Minibinder edits against a Gemmatimonadota rhodanese domain-containing protein

The binder covered an exposed strand of the target and the helices and loops on either side, a largely hydrophobic surface with polar and charged residues around it. The target was a rhodanese domain-containing protein from Gemmatimonadota (possibly just one domain), and the binder was a 76-residue miniprotein. All structures and effects described here are predictions from a structural model, plausible but not verified by experiment.

Target: MKRAGCEVLLDIREKMEPRPVGVPDDIEAAGLEYINIPVGHARGSDATLARIRETVKQLVDKKRKAFFYCSSGNRVGASLIPYLMLDQGFEQEDAVNTAMRCGMRSAELMEWALDYVKRQTAST

Starting binder: SDEEVERLVEILLKFVETEVESSKPDEFEVKFNHIFVDEDGELRIPTLSLKINKKDYDEEKVRERLRDFLKELRNQ

Folding the sequences together gives this model.
Amino acid sequence: MKRAGCEVLLDIREKMEPRPVGVPDDIEAAGLEYINIPVGHARGSDATLARIRETVKQLVDKKRKAFFYCSSGNRVGASLIPYLMLDQGFEQEDAVNTAMRCGMRSAELMEWALDYVKRQTAST
Amino acid sequence: SDEEVERLVEILLKFVETEVESSKPDEFEVKFNHIFVDEDGELRIPTLSLKINKKDYDEEKVRERLRDFLKELRNQ
Repeated sequence: MKRAGCEVLLDIREKMEPRPVGVPDDIEAAGLEYINIPVGHARGSDATLARIRETVKQLVDKKRKAFFYCSSGNRVGASLIPYLMLDQGFEQEDAVNTAMRCGMRSAELMEWALDYVKRQTAST
Repeated sequence: SDEEVERLVEILLKFVETEVESSKPDEFEVKFNHIFVDEDGELRIPTLSLKINKKDYDEEKVRERLRDFLKELRNQ
């Protein structure tokens, strides 16, 4: 199963959004780990971004291949910015461009992520 | 293996079909972002973008797109 190009499905949709029947059991039966970290369509908490950042960092550090899913990629793109800037050293322009390629289109979500990055760097 | 790829195709296809069933717009996009580190230590984020029109949804075309994407990822 790991040779199929995925070990983890990181689903950042909210709990009320429909899942296929049999999820997560069917995903886990296929040998993948299913992780849900709910992100809404408006600004969320720093804790949510911190959890996603740490999760992505651990997946990347352990070389675990993952799908990062939220339907259109809007939430995926925005929520990836902290990892890109704080852990991979991306400049803001490059992180935003990468997020847009992932599907980010929301200014509100982008500002949420960039504000988080600013707060993290100010507290150090 | 090809069997493992097909199983994952069917799982991801179910996510796409859930979006088809729940989407209010007739035209919308589903994206699968894959995150991995290549042999050189570089972060890679290949993306599959599926532009879907509910009125002419073609399950077999979507299945083929998913299969091709997963096979390409397997070769990396």

The binder's first strand paired with the target backbone at A66, F68 and S71. Its first helix lay across target P20, I27 and Y69, and both helices met target F67. Each mutant was made from the template, meaning the best design so far. Edits always refer to binder residues.

1. K14F/F32M/I45T. K14 had formed a salt bridge with target D26, F32 had rested on target F67 and Y69, and loop residue I45 had grazed target L80. The variant was predicted to reduce affinity. T45 hydrogen-bonded to target R101, but F14 lost the salt bridge and M32 lost F67, which may have outweighed that gain.

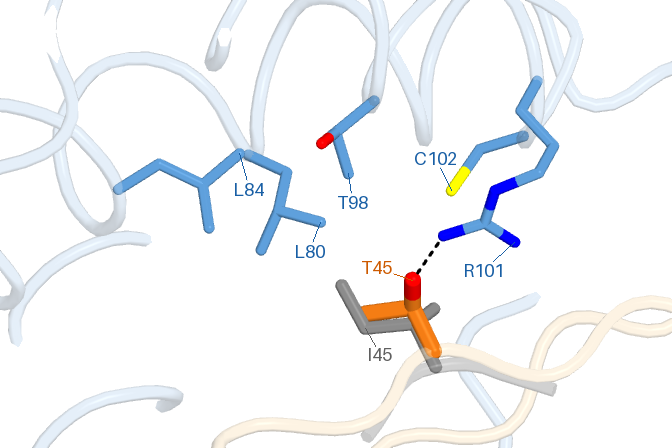
I45T beside target L80, R101 and C102, with the old side chain gray, the new one orange and target residues blue. Each close-up shows one of several predicted models, with close polar atoms joined by dashes; the text follows the consensus of the predictions, so the two can differ.

2. V5T/R7A. In the first helix, V5 had made no lasting contact and R7 had touched target A30. Predicted binding was flat against the template. T5 skimmed target R3 and A4 while A7 lost contact, suggesting that the arginine contributed little.

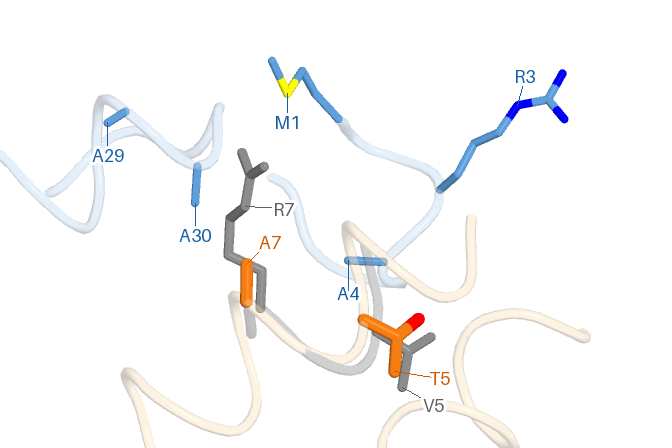
R7A and V5T near target R3, A4 and A30.

3. F15W/L43M. F15 had sat among target L9, R13, P20, V23, I27 and Y69, and second-strand L43 against target V60 and Q88. The modelled complex was about equally stable. W15 reached target D11, R19 and Y34 but left L9, and M43 traded Q88 for Y83. Both sites seemed to accept other hydrophobic shapes.

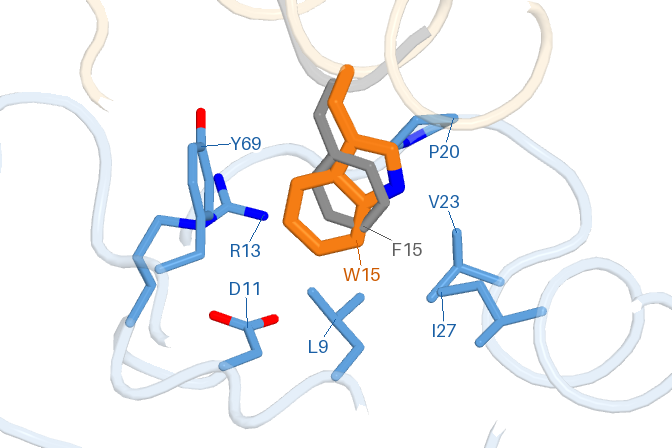
F15W among target D11, R13, P20 and Y69.

4. F15Y/K31R/H34A. F15 had occupied that same pocket, K31 had paired with target S71, and H34 had hydrogen-bonded to the target G5 backbone. The computed verdict was neutral. Y15 bonded to target D11 and R31 to the target R101 backbone, perhaps offsetting the bond and packing that alanine gave up.

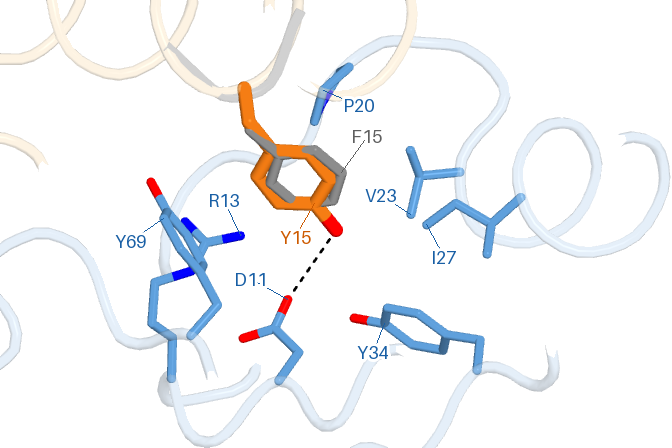
F15Y among target D11, R13, I27 and Y69.

5. E29L/N33D/H34F. Along the first strand, E29 had brushed target S71 and S72, while N33 and H34 had bonded to the backbone of target C102 and G5, respectively. The change was predicted to be affinity-neutral. Both bonds disappeared, but D33 kept its pairing with target F68, and F34 added packing against target C6. Backbone pairing probably mattered more than these side-chain bonds.

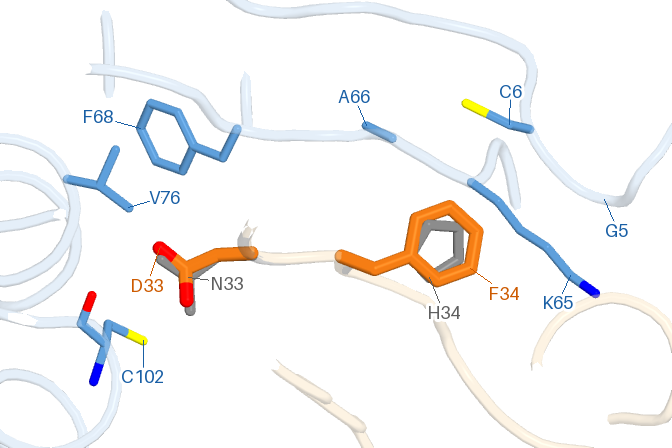
N33D and H34F with target G5, C6, F68 and C102.

6. H34G/I35L. H34 had lain over target K65, A66 and F67, and I35 against target F68 and L80. Expected binding stayed level with the template. G34 made little contact, while L35 shifted to target V56 and V60 and stayed paired with A66. The histidine again looked dispensable.

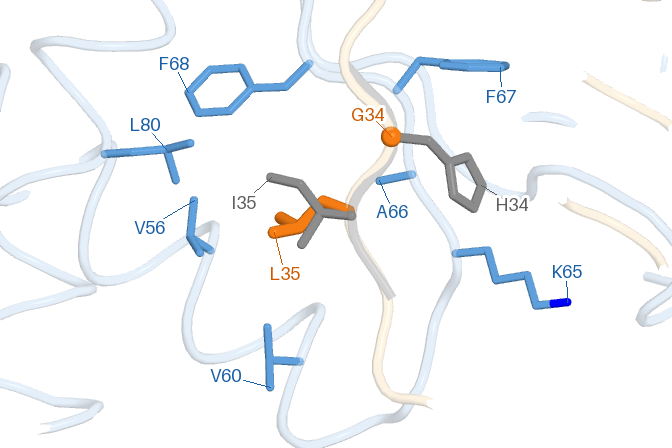
I35L and H34G with target V56, V60, A66 and F67.

7. L12N/K14Y/F36K. L12 had contacted target F67, K14 target P20 and D26, and F36 target K65. The modelled complex was far less stable. N12 put a polar group against F67, Y14 lost the salt bridge, and K36 brought positive charge next to K65. Binder E19 also lost its salt bridge to target R13. Any of these could have contributed.

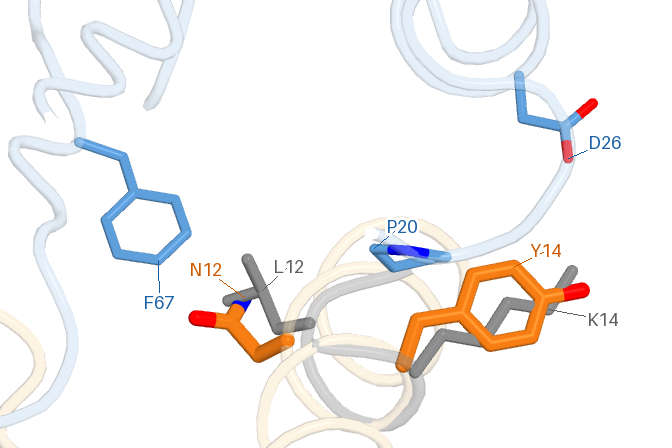
K14Y and L12N with target P20, D26 and F67.

8. E29P/K31P/L73V. E29 had grazed target S71, K31 had paired with its backbone, and second-helix L73 had leaned on target F67. The predicted verdict was a large loss. The S71 pairing vanished, V73 left F67, and binder E19's salt bridge broke. Proline lacks a backbone NH and fits strands poorly, making it a likely culprit, though it was not tested alone.

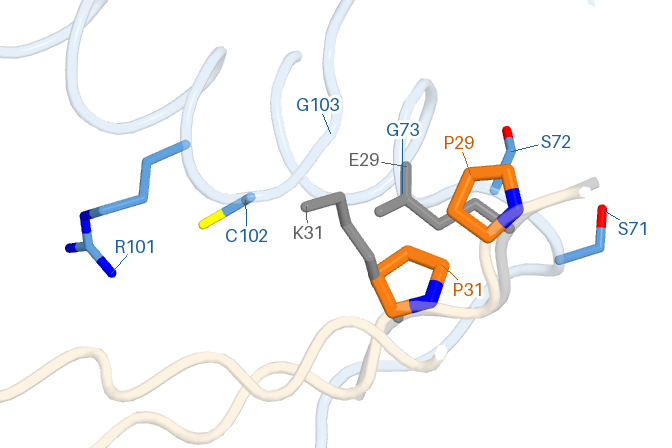
K31P and E29P near target S71, S72 and G103.

9. V30K/I35T/R74V. V30 had lightly touched target Y69, I35 had nestled against target F68 and L80, and R74 had skimmed target R3. The variant was computed to be affinity-neutral. T35 kept only its backbone pairing, but K30 hydrogen-bonded to Y69 and V74 met target A4, possibly compensating.

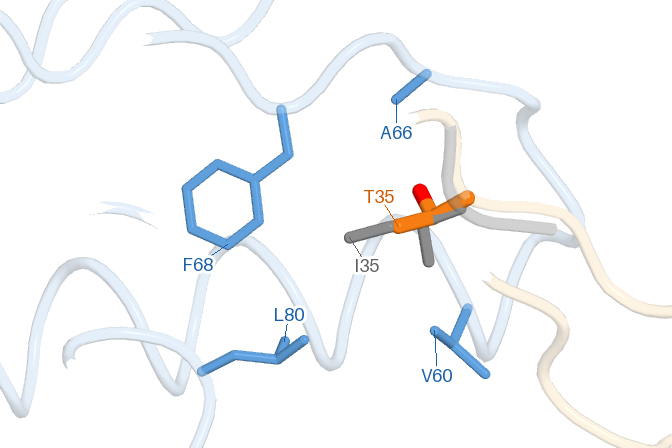
I35T with target V60, A66, F68 and L80.

10. E19F/V30W/I35T. First-helix E19 had held target R13 by a salt bridge and target Y69 and S71 by hydrogen bonds; V30 and I35 had sat as above. Predicted binding fell against the template. F19 lost all those polar contacts, although W30 bonded to Y69. Since I35T had been tolerated in mutant 9, losing the glutamate was a likely cause, though the bulky tryptophan could share the blame.

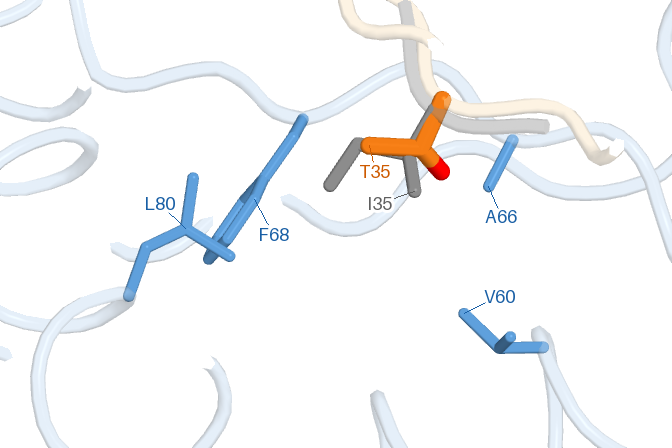
I35T beside target A66, F68 and L80.

11. F15W/K31R/H34A. F15 had filled the pocket by target Y69, K31 had touched target S72 and G103, and H34 had bonded to target G5. The complex was predicted to be about as stable. W15 bonded to Y69 and R31 to the target R101 backbone, while A34 made little contact. As in mutant 4, gains and losses may have cancelled.

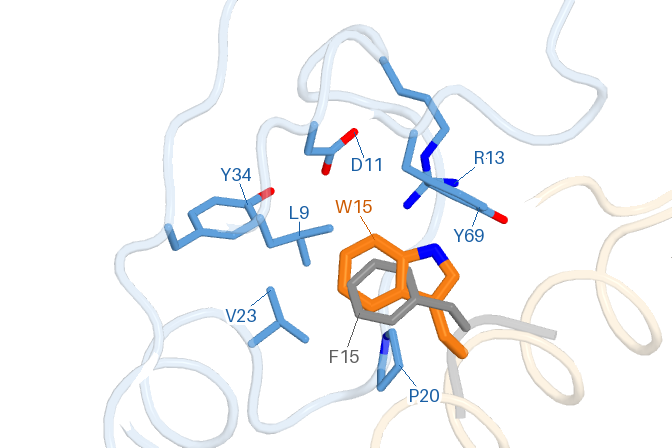
F15W among target L9, D11, P20 and Y69.

12. E4P/R7F/F36L. E4 had brushed target R3 and A4, R7 had met target A30, and F36 had covered target K65. The modelled verdict was neutral. P4 settled against R3 and A4, F7 kept A30, and L36 loosened on K65. Proline was probably tolerated because it sat near the start of a helix.

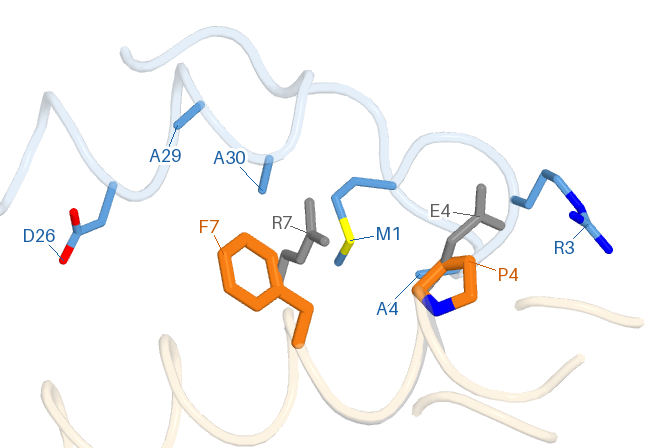
E4P and R7F near target R3, A4 and A30.

13. F15I/H34A/L70V. F15 had made broad pocket contacts, while H34 and second-helix L70 had both touched target F67. The variant was predicted to enhance affinity and became the template. I15 kept only target P20 and Y69, A34 and V70 made slight contact, and binder L8 gained target A4 and F67. Smaller side chains may have let the helices settle differently, but the contacts did not clearly explain the gain or single out an edit.

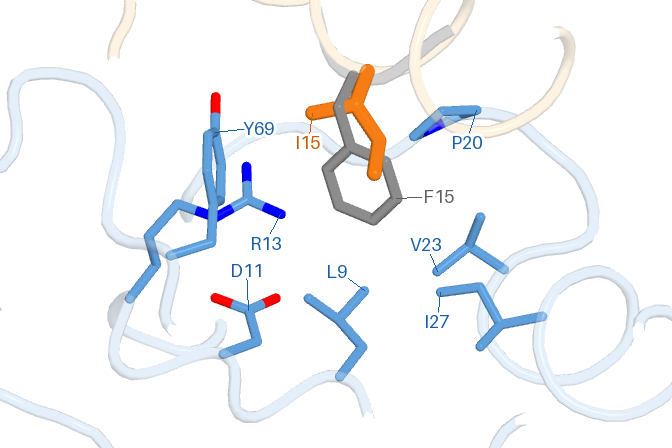
F15I among target L9, P20, I27 and Y69.

14. V30I/F69V/R74W. In the new template, V30 had touched target Y69, F69 target F67, and R74 target G5. Predicted binding dropped sharply. I30 kept its contact, but V69 no longer reached the target and W74 only grazed it. Lost aromatic packing on F67 was a plausible cause, though the tryptophan may also have fitted poorly.

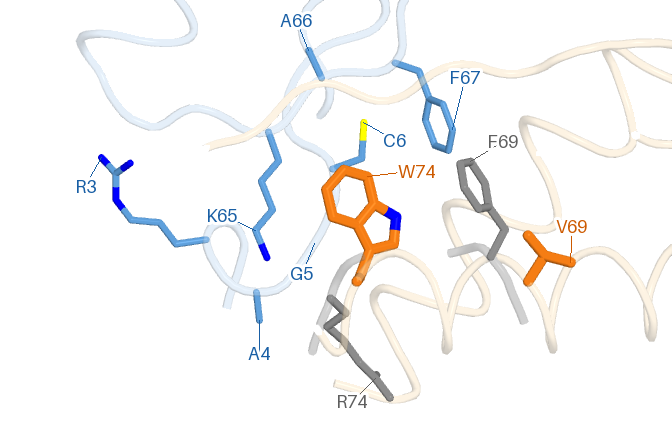
R74W and F69V with target A4, G5, K65 and F67.

15. R7K/V37S. R7 had rested on target A30 and first-strand V37 on target V60. The modelled complex was about equally stable. Both contacts faded, while binder D38 gained a backbone hydrogen bond with target K63, which perhaps made up the difference.

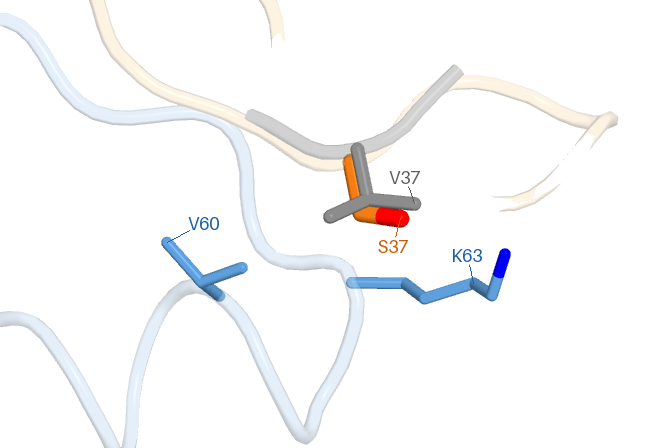
V37S beside target V60 and K63.

16. L8N/L73I. L8 had contacted target A4, L32 and F67, and L73 target G5, K65 and F67. The predicted verdict was a gain, and this mutant became the template. N8 hydrogen-bonded to the target C6 backbone while staying on F67, I73 added packing against C6, and binder I11 gained target A30 and L32. A better fit to the loop around C6 could explain this, with the credit unresolved between the edits.

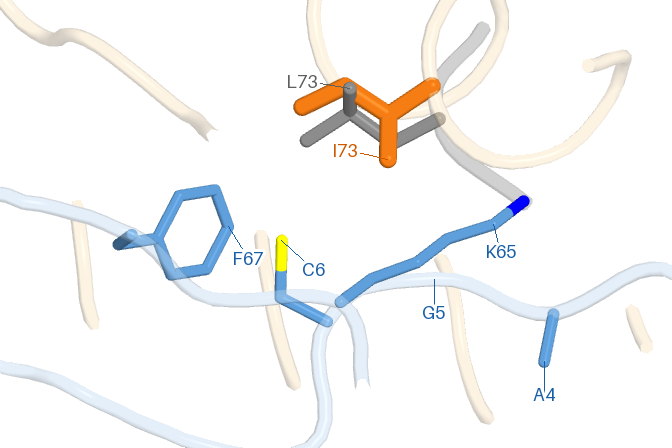
L73I with target G5, C6, K65 and F67.

17. E19D/L43E/Q76F. E19 had bonded to target R13, Y69 and S71, L43 had sat among target V60, Y83, Q88 and F90, and Q76 had brushed target K65. The change was predicted to reduce affinity. D19 kept only its Y69 bond, E43 bonded to Y83 but left V60 and F90, and F76 hardly engaged. Aspartate was probably too short, and a charge may have suited the hydrophobic patch poorly.

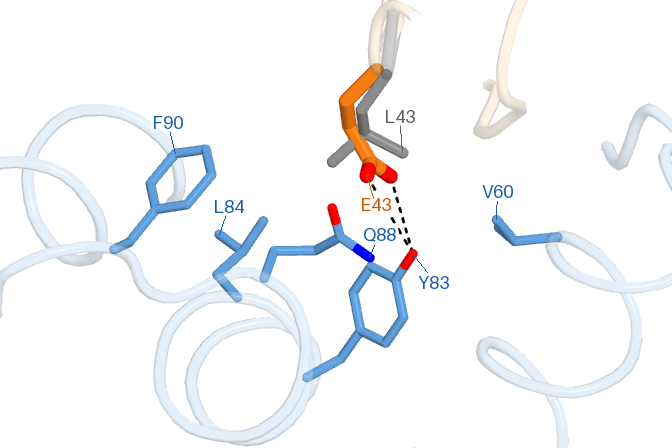
L43E among target V60, Y83, Q88 and F90.

The best design was mutant 16, carrying L8N/F15I/H34A/L70V/I73 in place of the starting residues, that is, F15I/H34A/L70V followed by L8N/L73I. It was predicted to bind far better than the start, with a confidently modelled interface.

Final binder: SDEEVERNVEILLKIVETEVESSKPDEFEVKFNAIFVDEDGELRIPTLSLKINKKDYDEEKVRERLRDFVKEIRNQ

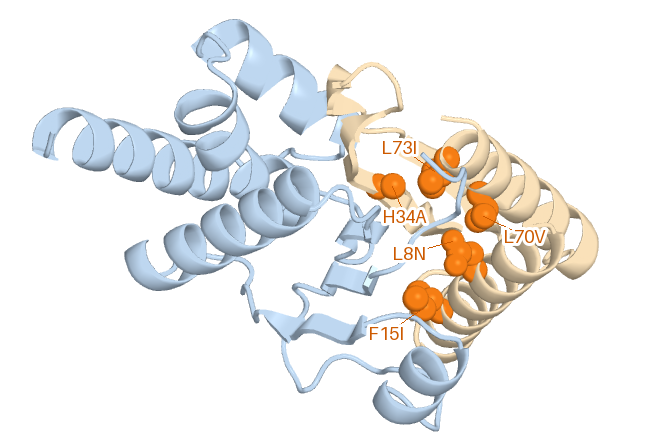
The final complex, with the target pale blue, the binder pale orange and side chains that differ from the start as orange spheres.

Against this target, the predictions favored a binder strand paired through positions 31, 33 and 35 with target S71, F68 and A66. Several side chains were tolerated there, and alanine sufficed at 34. They favored glutamate at binder 19, since every mutant that lost its salt bridge to target R13 fared worse. They also favored hydrophobic cover for target F67 from binder L12, F69 and I73, and a nonpolar residue at 43. The best combination had asparagine at 8, bonded to the target backbone, and compact hydrophobic residues at 15 and 70; larger aromatics at 15 brought no predicted benefit.

Because edits came in groups, the warnings are inferences. The predictions went against mutants with prolines in the pairing strand, an aromatic replacing binder K14, a small residue at 69, or a polar residue at 12 combined with positive charge beside target K65.